A nanobody against a pentatricopeptide repeat protein

The target is a pentatricopeptide repeat-containing protein from the flowering plant group Pentapetalae, and the sequence used may represent a single domain.

Target sequence: MLTFGKKKLIGGVEKLFSDLIKEGLQPDTRAYTELIGAYLKVDRIDKAMETYELMKASGCIPDELTLTIMIRNLESAGRDELSAIIKNDCAQYLDYPNKFLNEVARKYVSS

Starting nanobody (VHH): EVQLVESGGGVVQPGGSLRLSCVASRIDYIIDQAAWYRQTPGNQRDWLATIKRRGKAFYADSVKGRFTVSRDNAKNTVYLQMNSLRPEDTALYYCRDQNHDYWGQGTLVTVSS

The two are predicted to dock like this:
Amino acid sequence: MLTFGKKKLIGGVEKLFSDLIKEGLQPDTRAYTELIGAYLKVDRIDKAMETYELMKASGCIPDELTLTIMIRNLESAGRDELSAIIKNDCAQYLDYPNKFLNEVARKYVSS
Amino acid sequence: EVQLVESGGGVVQPGGSLRLSCVASRIDYIIDQAAWYRQTPGNQRDWLATIKRRGKAFYADSVKGRFTVSRDNAKNTVYLQMNSLRPEDTALYYCRDQNHDYWGQGTLVTVSS
Repeated sequence: MLTFGKKKLIGGVEKLFSDLIKEGLQPDTRAYTELIGAYLKVDRIDKAMETYELMKASGCIPDELTLTIMIRNLESAGRDELSAIIKNDCAQYLDYPNKFLNEVARKYVSS
Repeated sequence: EVQLVESGGGVVQPGGSLRLSCVASRIDYIIDQAAWYRQTPGNQRDWLATIKRRGKAFYADSVKGRFTVSRDNAKNTVYLQMNSLRPEDTALYYCRDQNHDYWGQGTLVTVSS
């Protein structure tokens, strides 16, 4: 087995993120999205939601990648109440929220 | 290689106004998603406002209604209009391009009572 466990992968991303904050640096949109994705990969939905709210509070506006990984992972986990929160945010943050939501719903349903 | 350059800071009385500007050091670089932050000594930079290239703007609750972010794409310039300034608005103000993580050196705003 050449792979490291999920804990090692998330630990590396968390340390990088913590080091940025400790040095007084501001994570960018990609850094937040990577951390969110890492938490979702290890089924830490509570941490993913917390990180998503921190992203918004820091002024890093969620993009389509962030919103896609949130919606799909939350619905796959049966957390439709949380996914609804993310879908409401699409209208606030995206230029074409209805087109985006249709695309996310179509691919999810047809697979 | 790209630097953002803030200007417009200065000393103002409480209740006064200032308009900050942000430009890129290179004429060929277009500022993408721009954000304004401020920092007091010993603290992290606080987010204030973000404007997308197409003009949609977002604000922190602490400044909503008093600050307005805008941009003039013909001049490739981003602005922060600050009204009803208070002593607690005294800080070093930074402009950031969030998609490329470019920052300015900051412009100092002092609101003295």

Each chain is numbered sequentially, without an antibody numbering scheme. All structures and effects on binding described here are computed, and are best read as plausible estimates, since none was measured.

The starting design sits across three stretches of the target. At the first, target Q26 to T29, binder R45 and R96 form hydrogen bonds with Q26, binder W103 rests against the same residue, and binder D101 lies near the similarly charged D28. At the second, target S58 to I61, binder Y37, T50 and Q98 bond to the backbone, while Q33, W47, T50 and F58 provide packing. The third, target A91 to Y96, runs from a helix into a loop and meets K52, R54, K56 and F58 of the binder's CDR2. Each variant is made from the current lead and compared with it, beginning with this design.

1. T50D places an acid in CDR2, where threonine bonds to the backbone of target G59 and lies against target I61. The variant ranks lower, and the model cannot place it on the target with confidence. Aspartate has neither the hydroxyl donor nor the methyl group of threonine, so it probably serves both contacts poorly.

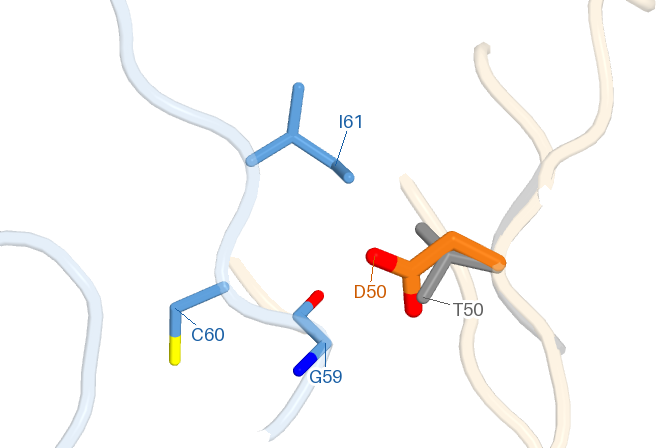
T50D, laid onto the earlier design's pose near target G59, C60 and I61, with the old side chain gray, the new one orange and target residues blue. Each close-up shows one of several predicted models, with close polar atoms joined by dashes; a bond that most other predictions lack is treated as absent in the text.

2. R96Y replaces the CDR3 arginine that bonds to the backbone of target Q26. This design ranks lower than the current lead. No reliable pose emerges, but a rigid phenol plausibly cannot reproduce the reach and hydrogen bond geometry of arginine. The substitution also removes a positive charge near target D28.

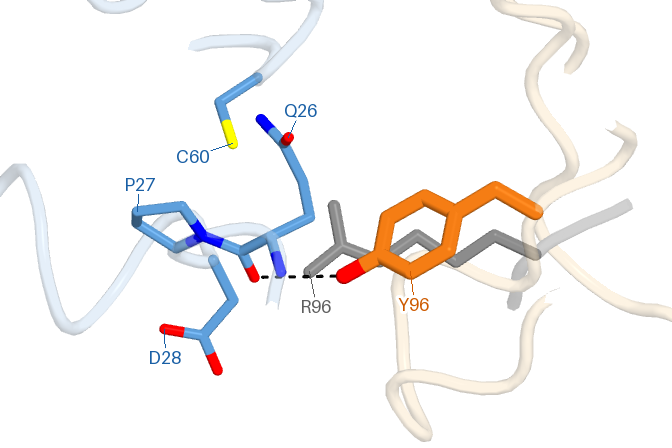
R96Y beside target Q26, P27, D28 and C60.

3. Binder Q98, also in CDR3, bonds to the backbone of target G59, and Q98R makes the side chain longer and charged. The result ranks lower, with its placement uncertain. Arginine can donate hydrogen bonds too, so the difficulty may lie in fitting its bulk or charge against this turn of the target.

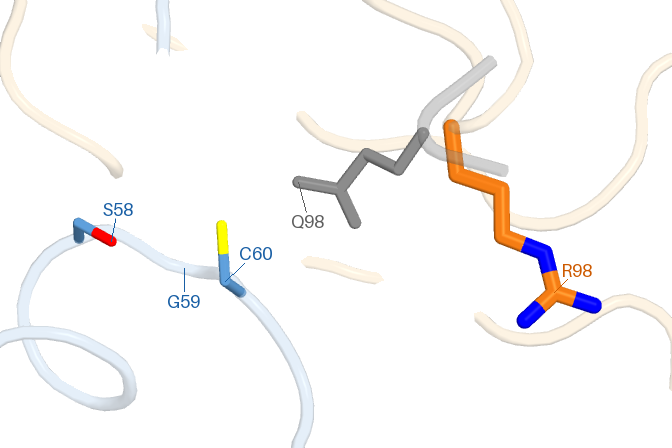
Q98R with target S58, G59 and C60.

4. F58T removes a CDR2 ring that lies against target I61, Q92 and Y93. It ranks lower, and the starting design remains the current lead. The variant has no dependable pose. Phenylalanine bridges two stretches of the target, and threonine is probably too small to cover that surface.

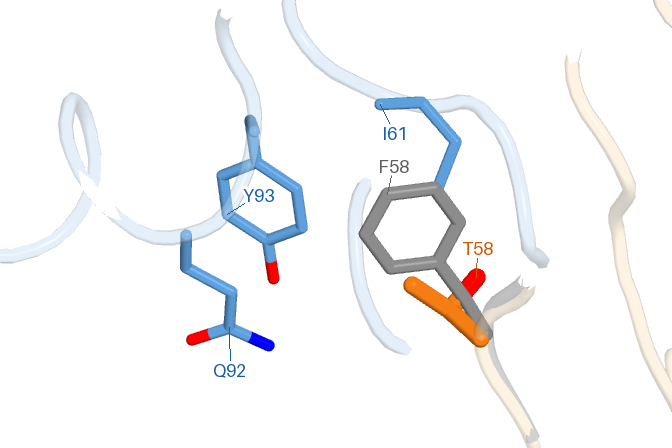
F58T, laid onto the earlier design's pose, with target I61, Q92 and Y93.

5. R54S shortens the CDR2 residue that forms a hydrogen bond with target Y96. The variant ranks far higher and becomes the current lead. Serine bonds to target D95, and new bonds appear at a distance: binder Q33 reaches the backbone of target I61, and binder Q98 engages target T29, including a pairing of their backbones. A small polar residue may let this particular design settle more closely across the whole site, so the gain need not come from the serine's own bond.

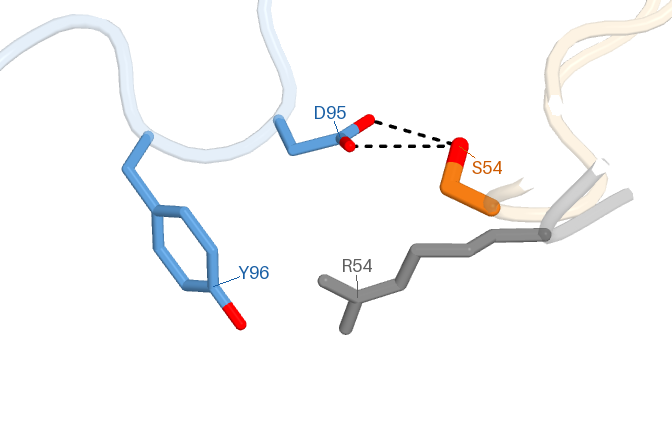
R54S next to target D95 and Y96.

6. R96L puts a hydrocarbon side chain in place of the arginine, which now bonds to the backbone of target Q26 and P27 and lies along Q26 and D28. The design ranks far lower and has no trustworthy pose. Leucine offers packing surface, but its side chain cannot donate a hydrogen bond, which suggests that the polar, charged end of arginine matters here.

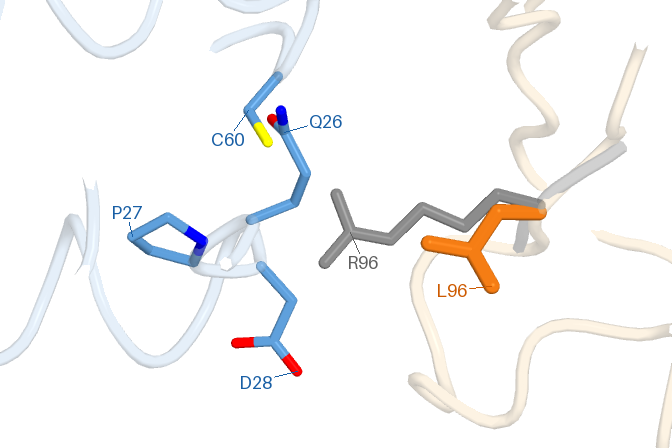
R96L, laid onto the earlier design's pose, with target Q26, P27, D28 and C60.

7. S54D exchanges the serine hydroxyl that bonds to target D95 for a carboxylate. Against the current lead it ranks far lower. The model leaves its position unresolved, although repulsion between the new acid and target D95 is a reasonable explanation.

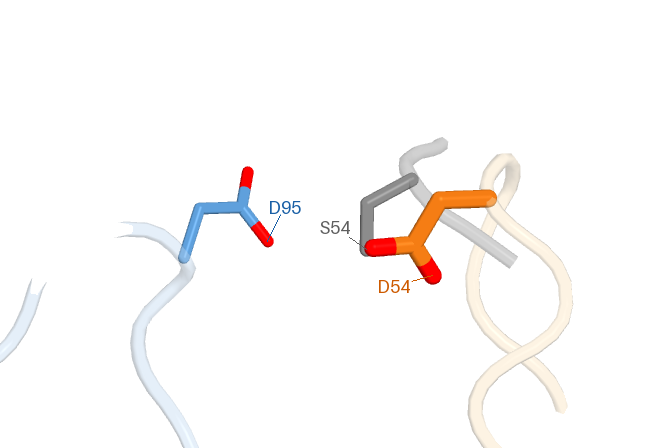
S54D and target D95.

8. S54F sets an aromatic ring at the same position, again replacing the hydroxyl bonded to target D95. This variant also ranks far lower, and its contacts cannot be read reliably. In this design, a large nonpolar ring may be a poor exchange for a polar contact beside an acid.

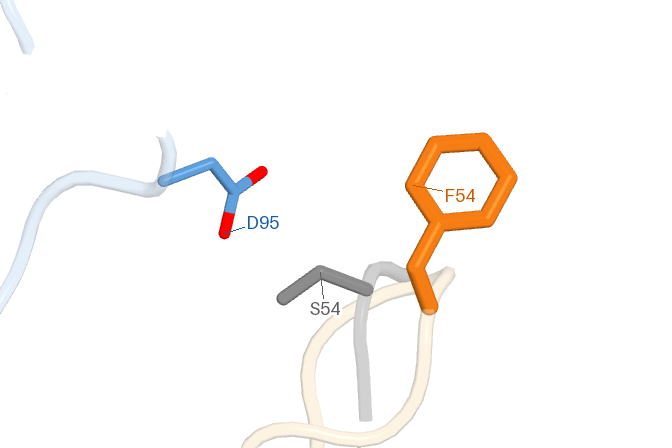
S54F and target D95.

9. With S54I, the serine bonded to target D95 gives way to a branched aliphatic residue. The outcome is a far lower rank. Isoleucine touches D95 without bonding to it, binder Q33 loses both its bond and its packing with target I61, and binder Y37 loses its bond to the backbone of target S58. The substitution appears to disturb the seating of this design, with much of the cost paid at the centre of the interface.

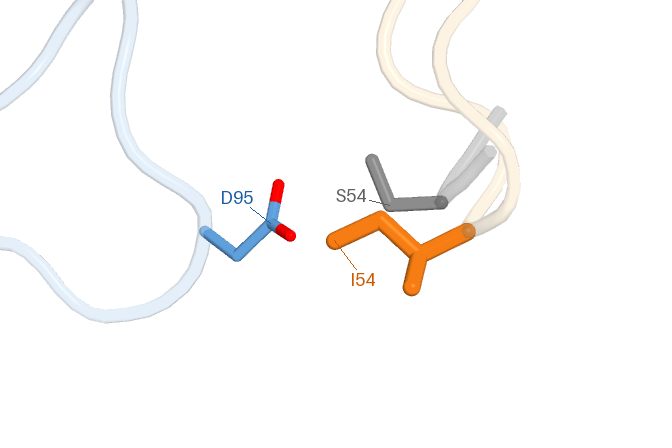
S54I and target D95.

10. R96Y is now made in the design carrying S54, where the arginine bonds to the backbone of target Q26 and P27 and rests against Q26 and D28. It ranks far lower, again without a credible pose. As neither tyrosine nor leucine stands in for arginine, this loop seems to favor a long, positively charged donor.

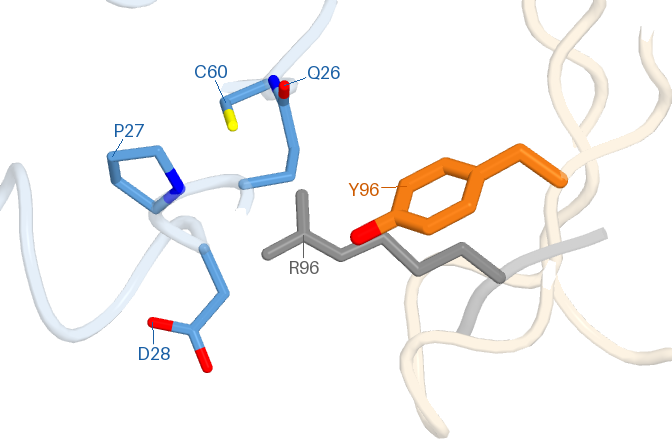
R96Y in the S54 design, with target Q26, P27, D28 and C60.

11. D101N neutralizes a CDR3 aspartate that only grazes target Q26 and D28. The variant ranks higher, so N101 joins S54 in the current lead. Asparagine lies against target D28. An amide of nearly the same shape may approach that acid more easily than a carboxylate does, at least with CDR3 as it stands here.

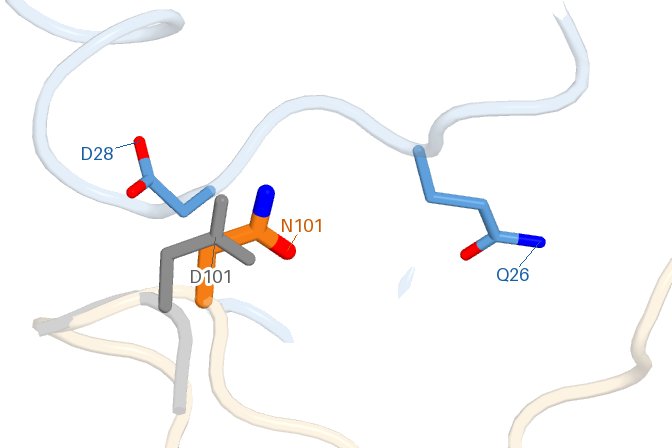
D101N near target Q26 and D28.

12. Q98N trims a methylene from the binder residue that bonds to target T29 and to the backbone of target G59. Ranking higher, this design takes over as the current lead. Asparagine keeps the backbone pairing with T29 and the bond to G59, gives up the other bond to T29, and adds packing against target C60. The shorter amide probably fits this turn more snugly, in keeping with the lower rank of the longer arginine.

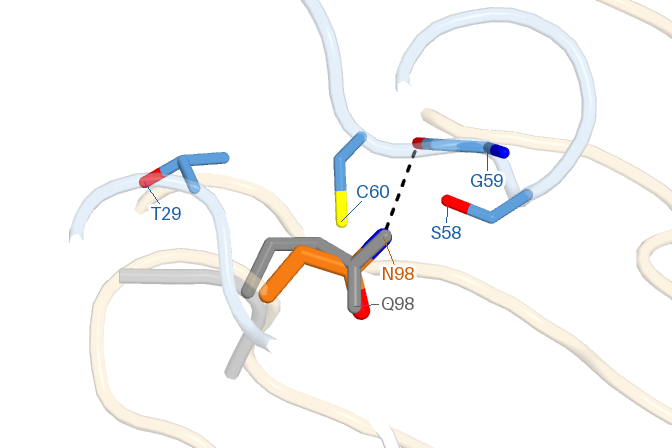
Q98N among target T29, S58, G59 and C60.

13. Q33F alters CDR1, where glutamine both bonds to the backbone of target I61 and packs against that residue. The substitution ranks far lower. Phenylalanine still contacts I61, but the backbone bond is gone, as is a bond that binder N99 makes to target T29 in the current lead. Nonpolar contact alone seems unable to replace the amide, and the ring may also displace the neighboring CDR3.

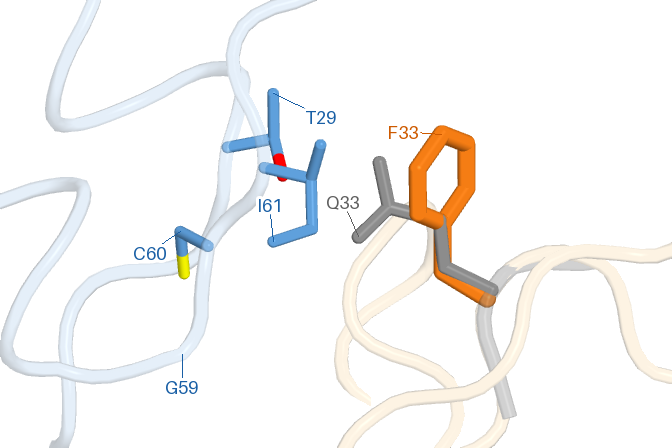
Q33F with target T29, G59, C60 and I61.

14. N101D restores the acid where binder asparagine rests against target D28. The variant ranks about level with the current lead, which keeps N101. Aspartate maintains the contact despite the like charges, and binder N99 gains a backbone hydrogen bond with target R30. That bond may offset the repulsion, or the charge may matter less with N98 present. The earlier benefit of neutralizing this position thus appears to depend on context.

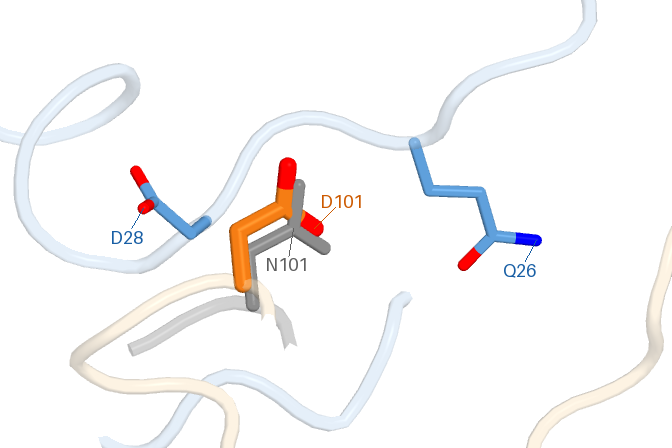
N101D near target Q26 and D28.

15. S54R returns the original arginine in place of the serine bonded to target D95. The rank is essentially unchanged, and serine stays. Arginine lies against target D95 and Y96 and bonds to Y96. These local contacts do not explain why a difference that was large in variant 5 has vanished. Possibly the revised CDR3, with N98 and N101, now holds the binder in place with less dependence on position 54.

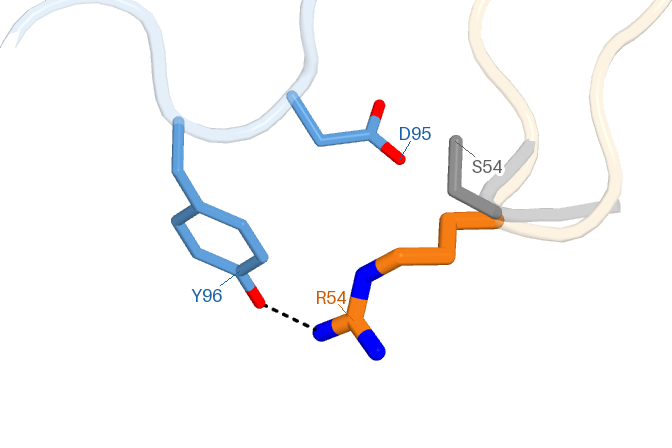
S54R next to target D95 and Y96.

16. S54L trades the same serine, and its bond to target D95, for a nonpolar side chain. It ranks about the same as the current lead and is not carried forward. Leucine rests against D95, and binder N99 gains a backbone hydrogen bond with target R30. The result fits a design that has grown tolerant at position 54. Leucine also branches farther from the backbone than isoleucine, but the two were tested in different backgrounds, so shape and context cannot be separated.

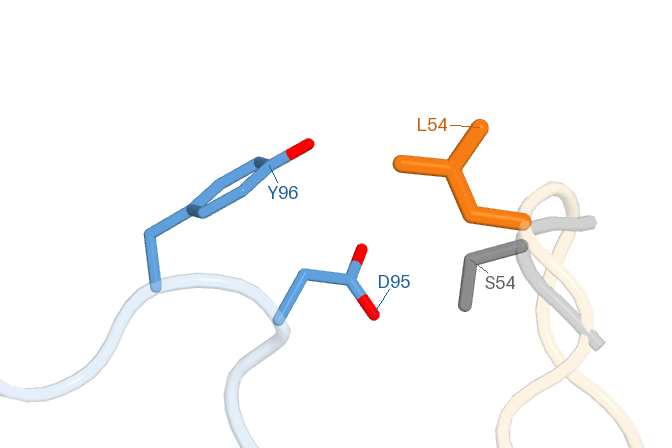
S54L next to target D95 and Y96.

The best design overall is variant 12, which carries R54S, Q98N and D101N. It ranks far higher than the starting design, and its interface is predicted with confidence.

Final sequence: EVQLVESGGGVVQPGGSLRLSCVASRIDYIIDQAAWYRQTPGNQRDWLATIKRSGKAFYADSVKGRFTVSRDNAKNTVYLQMNSLRPEDTALYYCRDNNHNYWGQGTLVTVSS

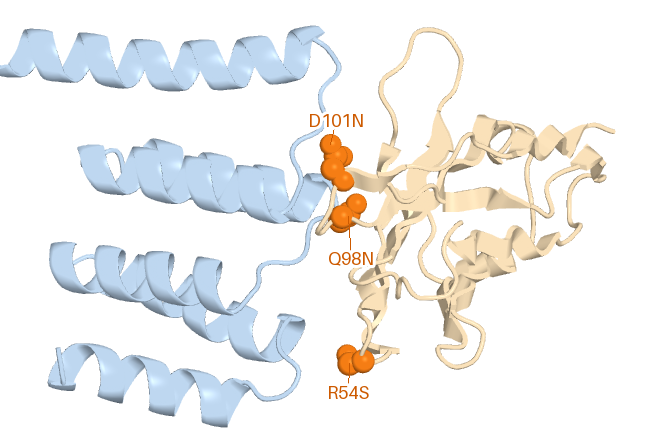
The whole final complex, with the target pale blue, the binder pale orange and the side chains changed by R54S, Q98N and D101N as orange spheres.

The predictions favor a binder that offers hydrogen bonds to this target's exposed backbone and packs around target I61. At the centre, they prefer glutamine at binder position 33, threonine at 50, an aromatic ring at 58 and the short amide of asparagine at 98. At the target loop from Q26 to D28, they favor arginine at binder position 96. Binder Y37, W47, K52, K56, N99 and W103 complete the modelled interface, although no substitution tests them.

Serine at binder position 54 and asparagine at 101, facing target D95 and D28 respectively, are the safest choices among those tried, but their predicted advantage fades in the final background. Aspartate, phenylalanine and isoleucine at 54 are strongly disfavored in the earlier design where they were tested. The predictions also argue against an acid at 50, a small residue at 58, a long cation at 98, and aromatic or aliphatic replacements for the side chains at 33 and 96 that bond to the target's backbone.